# Fitting a minibinder to a Methylobacterium DUF1795 protein

The surface that this binder covered on the DUF1795 domain-containing protein from Methylobacterium spanned a helix, neighbouring strands and their loops. It mixed hydrophobic side chains with polar and charged ones.

Target sequence: MPMSRSSRGGLPILVTGMLLCGPASAGSPVQHYSNDRFGFSVDLPAELIAEPPPDNGDGQAFHAPDNTLRVTVSGLNNALDQTLTDFIASDRARCRHQPPDYLLERPDRIVFSCMTADGILYQKTIRSGRGTDTAFVSLRIRYPASEKARWQAAVVTASNTFRILASARER

Starting minibinder, 66 residues: MMSVEEAIAKYTSDKLERLLELIKKNGDDFKFSDLLEFLGETGDPDKSAEEMYEDFRKFLKEKKKQ

The predicted pose of the binder on its target:
Amino acid sequence: MPMSRSSRGGLPILVTGMLLCGPASAGSPVQHYSNDRFGFSVDLPAELIAEPPPDNGDGQAFHAPDNTLRVTVSGLNNALDQTLTDFIASDRARCRHQPPDYLLERPDRIVFSCMTADGILYQKTIRSGRGTDTAFVSLRIRYPASEKARWQAAVVTASNTFRILASARER
Amino acid sequence: MMSVEEAIAKYTSDKLERLLELIKKNGDDFKFSDLLEFLGETGDPDKSAEEMYEDFRKFLKEKKKQ
């Protein structure tokens, strides 16, 4: 079948800067984190050191051995029936500039990235569940601006693999 | 003002969840930003969720007088 000559809309795939060709996990060693309490998972650089976990299993913090990357994953039940925008407002307020340098808003998730007083913050927060029984799960990655080229692939991999497990979506 | 990340670290998600449930159960009218302000300025992570709830109600009452 002849291929169409018309451009396919020229959607440069607004996410092209966020996606790598080929599987990033195949080229870089990762560790897999699963959280059964809130039903999410993520792939992070294998070199990251897990910090002591909280007693209640609500998340995990990690850092690179040289402390140039800090990652926190966490969940919190949405007992107040808040919107995603309201829930993340205090995190977003740490950005030096508004709007953030990067902002993606979808009905069930928000992703933003910006410079803060402590370096670059990259955050992805997903709302899980239905009706009045929802939760928010968040991936927060922090690194110095000078380390952006070094950590860019890890941020993309973590963001692309940070997801709600199917059982949590149906709660 | 305290972020959600800082609140989870200081209080744990269990205590925050119990506090939020108490607030919802009692039908208190408040903004989430006021709760974060309370947790950062006057909250005490060594108190029970019930004690923190009583303190939060006092905080809201004082704030409404301003």
């Amino acid at each position: 079948m002849p291929m169409s000559r018309s451009s396919r809309g020229g959607l440069p795939i607004l996410v092209t800067g966020m996606l790598l060709c080929g599987p990033a996990s195949a080229g870089s060693p990762v560790q897999h984190y699963s959280n059964d309490r809130f039903g999410f998972s993520v792939d992070l650089p294998a070199e990251l050191i897990a910090e002591p976990p909280p007693d209640n299993g609500d998340g995990q913090a990690f850092h690179a051995p040289d402390n140039t990357l800090r990652v926190t994953v966490s969940g919190l039940n949405n007992a107040l029936d808040q919107t995603l925008t309201d829930f993340i407002a205090s995190d977003r307020a740490r950005c030096r500039h508004q709007p953030p340098d990067y902002l993606l808003e979808r009905p069930d998730r928000i992703v933003f990235s910006c410079m803060t007083a402590d370096g670059i913050l990259y955050q992805k927060t997903i709302r899980s569940g239905r009706g009045t029984d929802t939760a928010f799960v968040s991936l927060r990655i922090r690194y110095p601006a000078s380390e952006k080229a070094r950590w860019q692939a890890a941020v993309v991999t973590a963001s692309n693999t940070f997801r709600i497990l199917a059982s949590a979506r149906e709660r | 003002m305290m972020s959600v990340e800082e609140a989870i670290a200081k209080y744990t998600s269990d205590k925050l969840e119990r506090l939020l449930e108490l607030i919802k159960k009692n039908g208190d009218d408040f903004k989430f930003s006021d709760l974060l302000e309370f947790l950062g300025e006057t909250g005490d992570p060594d108190k029970s969720a019930e004690e923190m709830y009583e303190d939060f109600r006092k905080f809201l009452k004082e704030k409404k007088k301003q």

All structures and binding outcomes here were computed by a model, and none was measured experimentally. Each step mutated the parent, meaning the best binder so far, and was compared with it.

## The binder's helices and loops

Step 1 changed serine 13 to glycine and phenylalanine 32 to arginine, and predicted affinity decreased. The sites lay in helices 2 and 3. Neither the start nor the variant could be placed reliably on the target, so contacts offered no explanation.

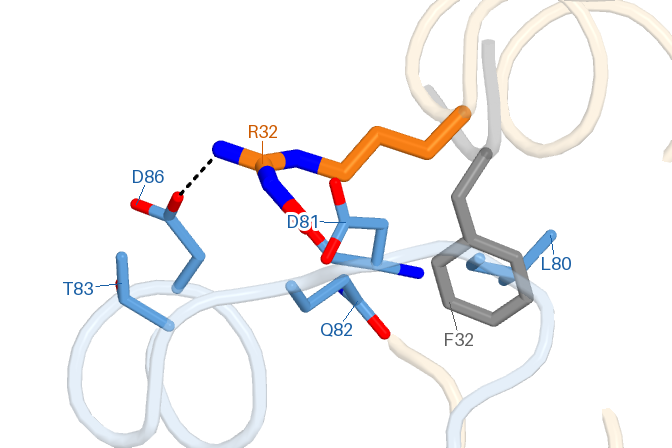
Phenylalanine 32 to arginine in overlaid binders, with the old side chain gray, the new one orange and target residues, including Leu80 and Gln82, blue. Here and below, any dashes link polar atoms that lie close in one sampled model; the discussion ignores those that don't recur across predictions.

Serine 13 to histidine and lysine 24 to tryptophan, both in helix 2, lowered predicted affinity in step 2. Two flexible or small polar side chains became rings, and the binder's placement stayed uncertain.

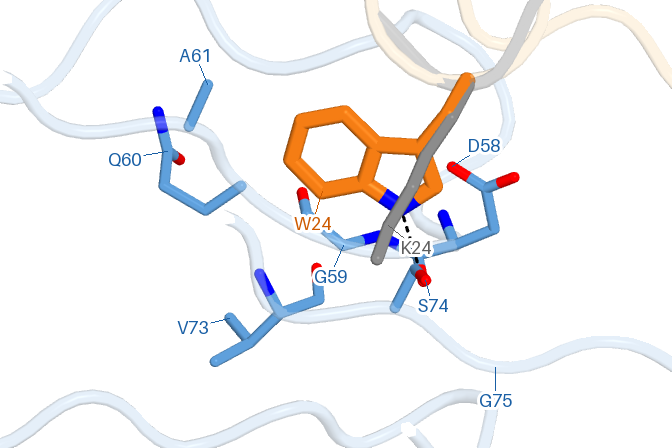
Lysine 24 to tryptophan in overlaid binders, near target Asp58, Gln60 and Ser74.

Step 3 tried serine 13 to glutamate and lysine 24 to alanine, and predicted affinity fell. Helix 2 became more negative without settling onto the target.

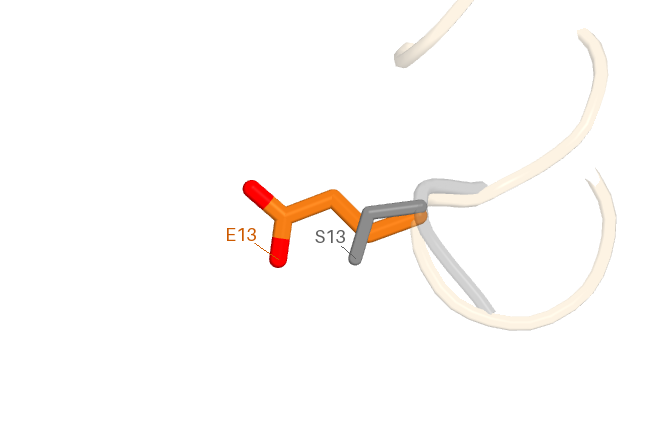
Serine 13 to glutamate in overlaid binders, with no target residue near enough to draw.

With valine 4 to leucine and lysine 24 to glutamine, step 4 decreased predicted affinity. A larger side chain in helix 1 and a neutral one in helix 2 produced no dependable binding arrangement.

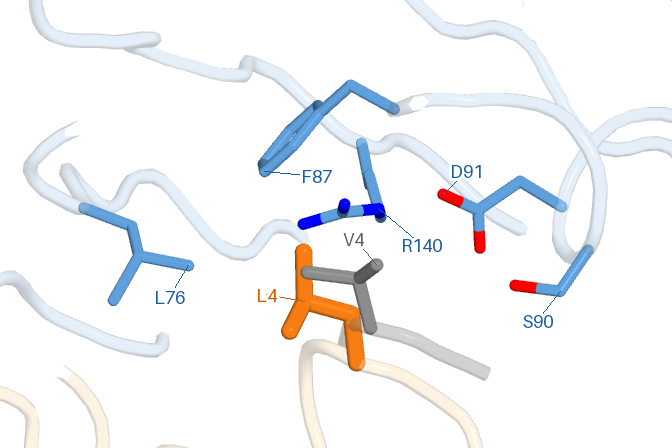
Valine 4 to leucine, near target Leu76, Phe87 and Asp91.

Step 5 paired methionine 2 to tryptophan with leucine 16 to valine, and predicted affinity declined. The N-terminal loop gained bulk and helix 2 received a poorer helix former, but the model was too uncertain to show a cause.

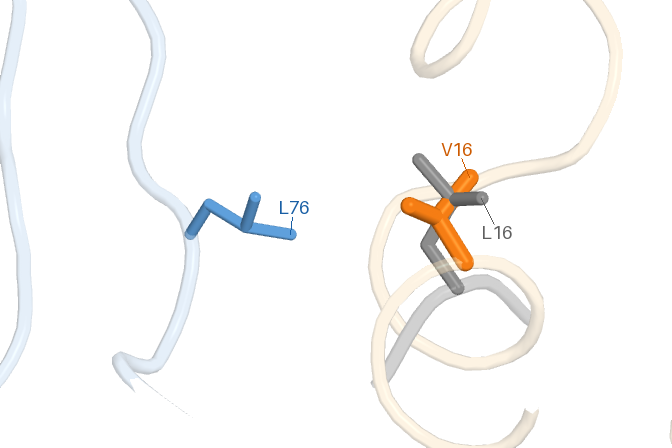
Leucine 16 to valine, beside target Leu76.

In step 6, serine 3 to aspartate and glutamate 5 to proline reduced predicted affinity. Both residues often suit the beginning of a helix, as here at helix 1, yet the interface remained undefined. The starting design was still the parent.

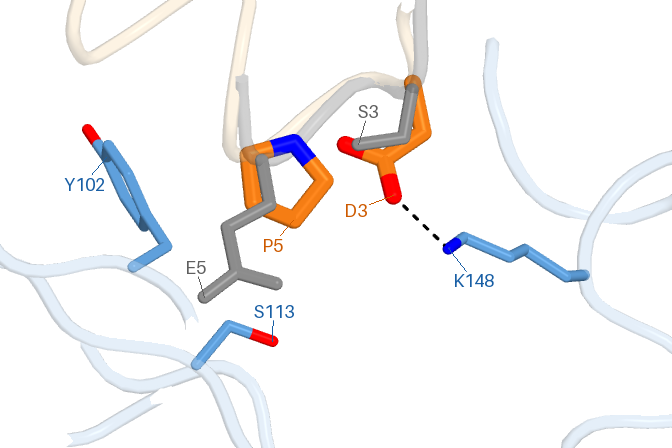
Serine 3 to aspartate and glutamate 5 to proline in overlaid binders, near target Tyr102, Ser113 and Lys148.

Step 7 changed serine 3 to threonine and phenylalanine 30 to threonine, and predicted affinity increased greatly. The binder now had a defined position. Its Thr3 rested against Ser90, Asp91 and Arg94 of the target helix, while its Thr30, in another loop, grazed target Leu80. Threonine can cap a helix while offering a methyl group for packing, but removing the phenylalanine may also have mattered. Both mutations were carried forward.

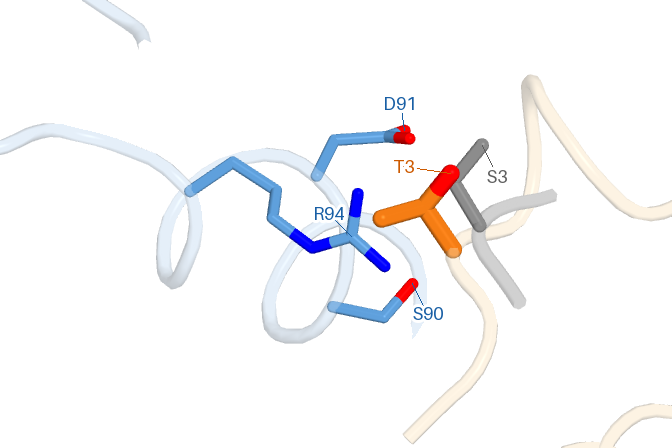
Serine 3 to threonine, with target Ser90, Asp91 and Arg94.

## The target's strands and flanking loops

Valine 4 to phenylalanine and serine 13 to arginine sharply decreased predicted affinity in step 8. Binder Val4 had packed against target Phe87 and made backbone hydrogen bonds to target Ser90 and Asp91, whereas the new ring lay against target Leu76. Binder Arg13 replaced a hydrogen bond to target Asp58 with a salt bridge. Binder Thr3 and Glu5 also lost contacts with target Asp91, suggesting that helix 1 had been displaced.

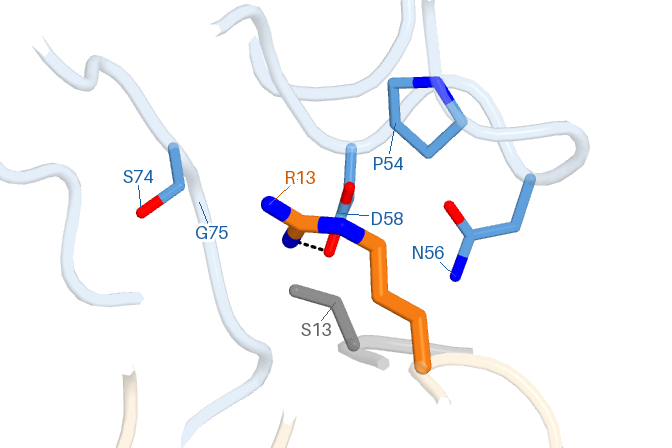
Serine 13 to arginine, with target Pro54, Asn56 and Asp58.

Step 9 combined isoleucine 8 to glutamine with phenylalanine 32 to tyrosine, and predicted affinity fell steeply. Binder position 8, in helix 1, went from marginal contact to hydrogen bonding with target Asp58, Ser74 and Gly75. The tyrosine kept phenylalanine's packing against target Leu80, Gln82 and Phe87. However, the backbone bonds from binder Val4 and Glu5 to target Asp91 disappeared, a loss that probably outweighed the new bonds.

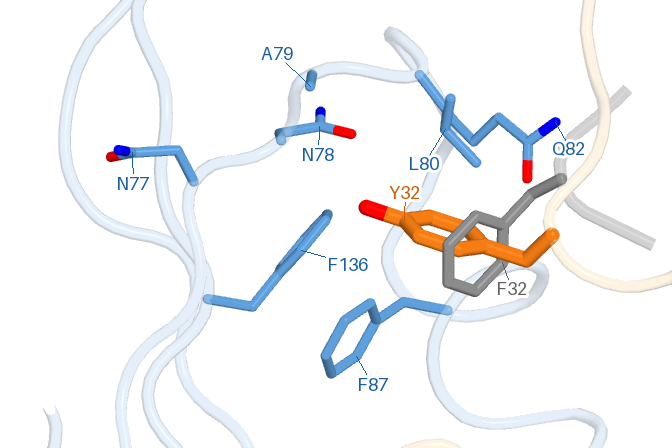
Phenylalanine 32 to tyrosine, with target Leu80, Gln82 and Phe87.

In step 10, aspartate 14 to histidine and phenylalanine 32 to histidine lowered predicted affinity. Binder position 14, in helix 2, still met target Asn56 and Asp58, and position 32 kept its partners, so contacts did not explain the result. A lost negative charge or a less hydrophobic ring might have contributed.

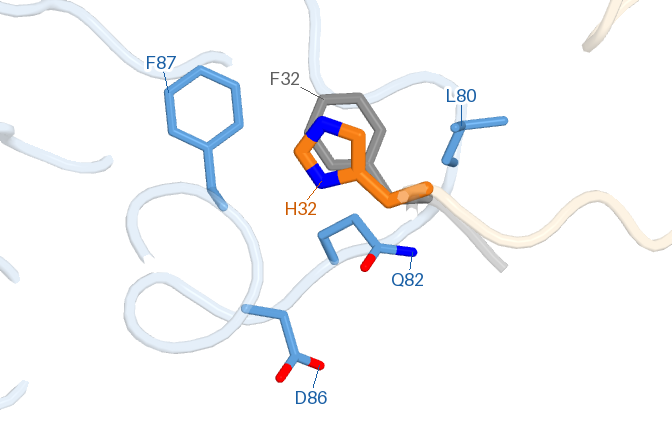
Phenylalanine 32 to histidine, with target Leu80, Gln82 and Phe87.

## The binder's N terminus and the face of helix 2

Step 11 changed methionine 2 to asparagine and threonine 3 to tyrosine, with a large decrease in predicted affinity. Binder Met2 had only brushed the target helix, while Thr3 had packed against it. The variant could not be positioned reliably, perhaps because tyrosine was too bulky for that site.

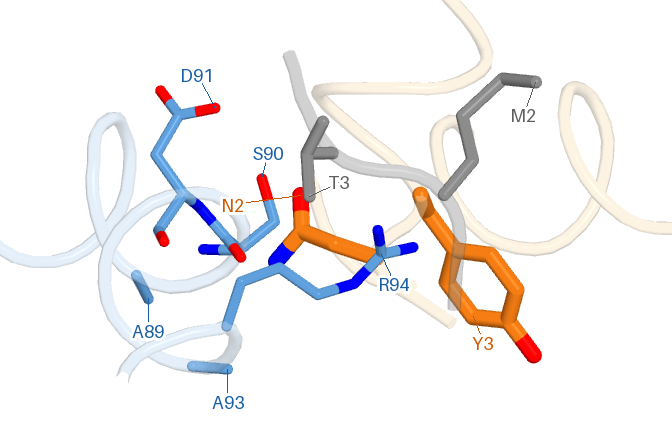
Methionine 2 to asparagine and threonine 3 to tyrosine, laid onto the parent's pose beside target Ser90, Asp91 and Arg94.

Methionine 2 to isoleucine and glutamate 17 to glycine raised predicted affinity in step 12, and both entered the parent. Binder position 2 remained peripheral. Binder Glu17 had formed a salt bridge with target Arg37 and hydrogen bonds with target Asn77, whereas glycine merely skimmed target Asp58 and Leu76. Binder Glu5 gained packing against target Arg142. Removing a side chain may have let the binder sit better, although neither mutation was tested alone.

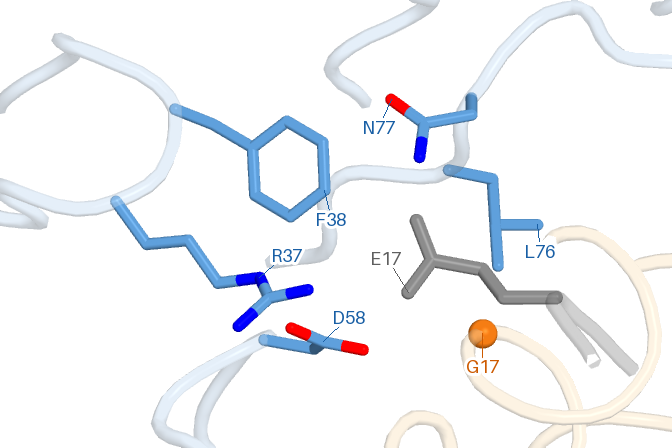
Glutamate 17 to glycine, with target Arg37, Asp58, Leu76 and Asn77.

Step 13 tried glycine 17 to tyrosine and lysine 24 to serine, and predicted affinity dropped markedly. The tyrosine packed against target Asn77, but serine lacked lysine's reach, losing a salt bridge to target Asp133 and a hydrogen bond to the backbone of target Thr132. Binder Val4 again lost its backbone bond to target Asp91.

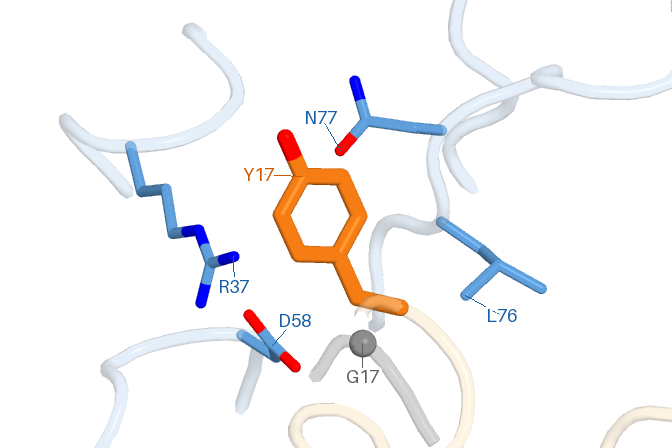
Glycine 17 to tyrosine, with target Arg37, Leu76 and Asn77.

With isoleucine 23 to leucine and leucine 35 to valine, step 14 increased predicted affinity and supplied the next parent. The new side chains, in helices 2 and 3, made only glancing contact with target Leu80, against which binder Leu35 had packed. Elsewhere, binder Asp14 gained a hydrogen bond to target Asn56, and binder Leu16 settled against target Leu76. The benefit was plausibly indirect, through an adjustment of helix 2.

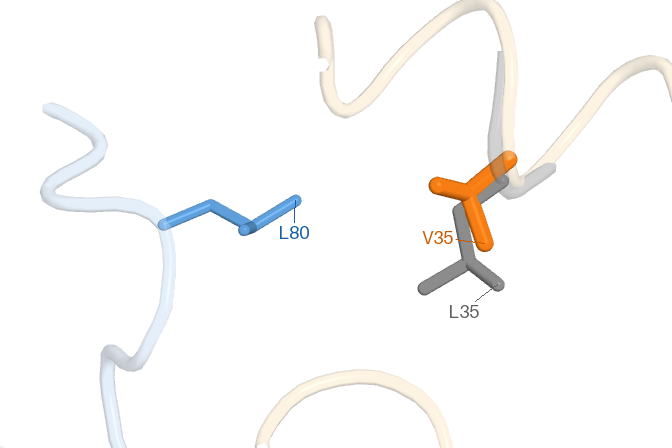
Leucine 35 to valine, beside target Leu80.

## Around target Phe87 and Asp91

Step 15 changed glutamate 5 to phenylalanine and glutamate 21 to leucine, and predicted affinity decreased greatly. Binder position 21, in helix 2, stayed marginal. The phenylalanine packed against target Thr72 and Arg140 but could not replace glutamate's salt bridge with target Arg142, a likely cost. Binder Thr3 gained a hydrogen bond to target Asp91 while binder Val4 lost its own.

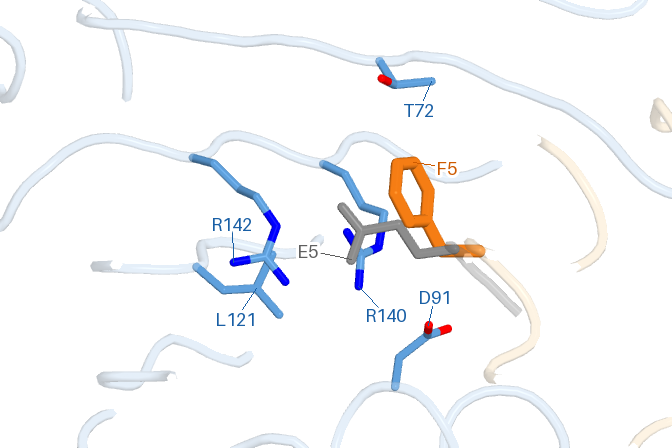
Glutamate 5 to phenylalanine, with target Thr72, Asp91, Arg140 and Arg142.

In step 16, valine 4 to histidine and leucine 20 to arginine cut predicted affinity severely. Binder Val4 had covered target Phe87, and binder Leu20, in helix 2, had covered target Leu76 and Leu80. No trustworthy placement remained, consistent with polar side chains suiting this hydrophobic patch poorly.

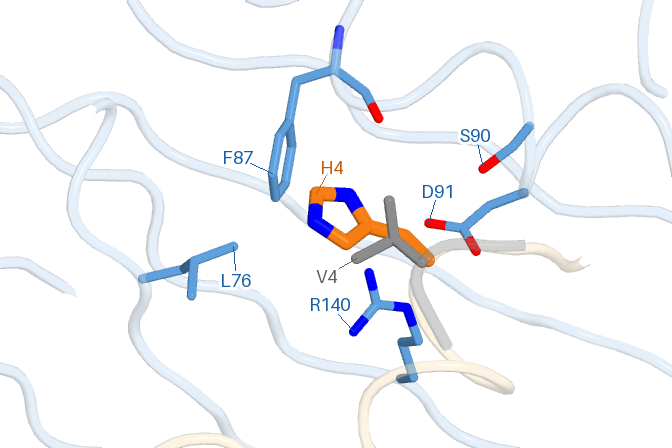
Valine 4 to histidine, laid onto the parent's pose near target Leu76, Phe87 and Asp91.

Valine 4 to arginine and leucine 16 to tryptophan brought a large fall in predicted affinity in step 17. The side chains that had fitted against target Phe87 and Leu76 both grew, and the binder's position became uncertain. Crowding or a buried charge could have been responsible.

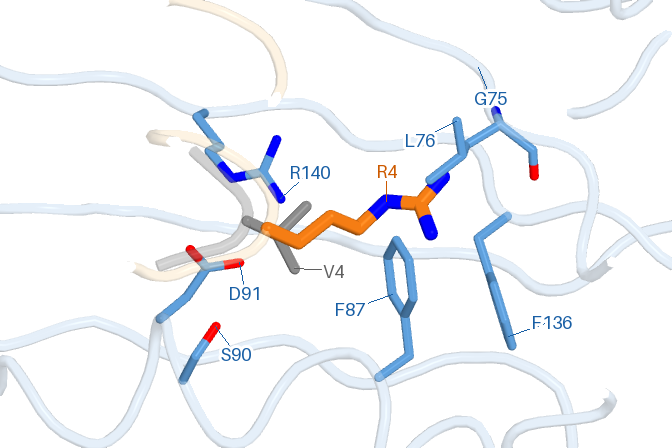
Valine 4 to arginine, laid onto the parent's pose near target Phe87, Asp91 and Arg140.

Step 18 paired glutamate 6 to tryptophan with phenylalanine 32 to tyrosine, and predicted affinity decreased sharply. In helix 1, binder Glu6 had formed a salt bridge with target Arg94, whereas tryptophan found no lasting partner. The tyrosine retained the ring's packing and added a hydrogen bond to target Asn78. The lost salt bridge was a plausible cause, though the added hydroxyl could not be ruled out.

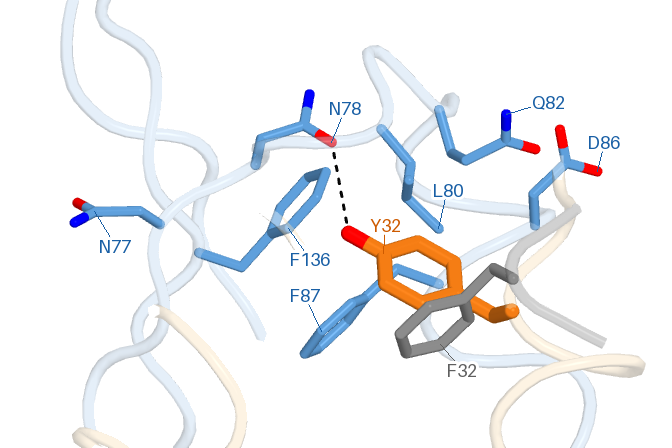
Phenylalanine 32 to tyrosine, with target Asn78, Leu80, Gln82 and Phe87.

## The whole interface

The best design came from step 14, with a confidently modelled interface and far higher predicted affinity than the start. It carried methionine 2 to isoleucine, serine 3 to threonine, glutamate 17 to glycine, isoleucine 23 to leucine, phenylalanine 30 to threonine and leucine 35 to valine.

Final sequence: MITVEEAIAKYTSDKLGRLLELLKKNGDDTKFSDVLEFLGETGDPDKSAEEMYEDFRKFLKEKKKQ

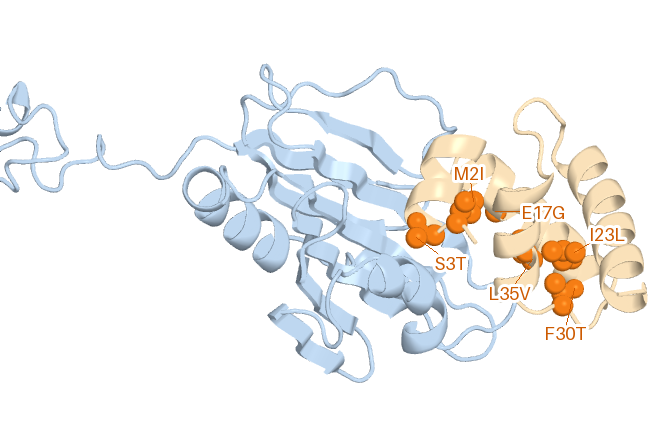
The final complex, with the target pale blue, the binder pale orange and side chains that differ from the start as orange spheres.

The predictions favored a binder whose first helix began snugly against the target helix. This meant a compact Thr3 and Val4, backbone hydrogen bonds from binder positions 4 and 5 to target Asp91, and acidic Glu5 and Glu6 facing target Arg142 and Arg94. Binder Asp14 added polar contacts with target Arg37, Asn56 and Asp58. Hydrophobic binder residues Val4, Leu16, Leu20 and Phe32 covered target Leu76, Leu80 and Phe87, with glycine at binder position 17 and binder Lys24 against target Ala79.

Because mutations came in pairs, individual preferences remained inferences. The predictions disfavored variants with bulky residues at binder positions 3 or 4, more polar ones at 20 or 32, or aromatic replacements for the acids at 5 and 6. They also ran against variants that gained contacts elsewhere while giving up a backbone bond to target Asp91.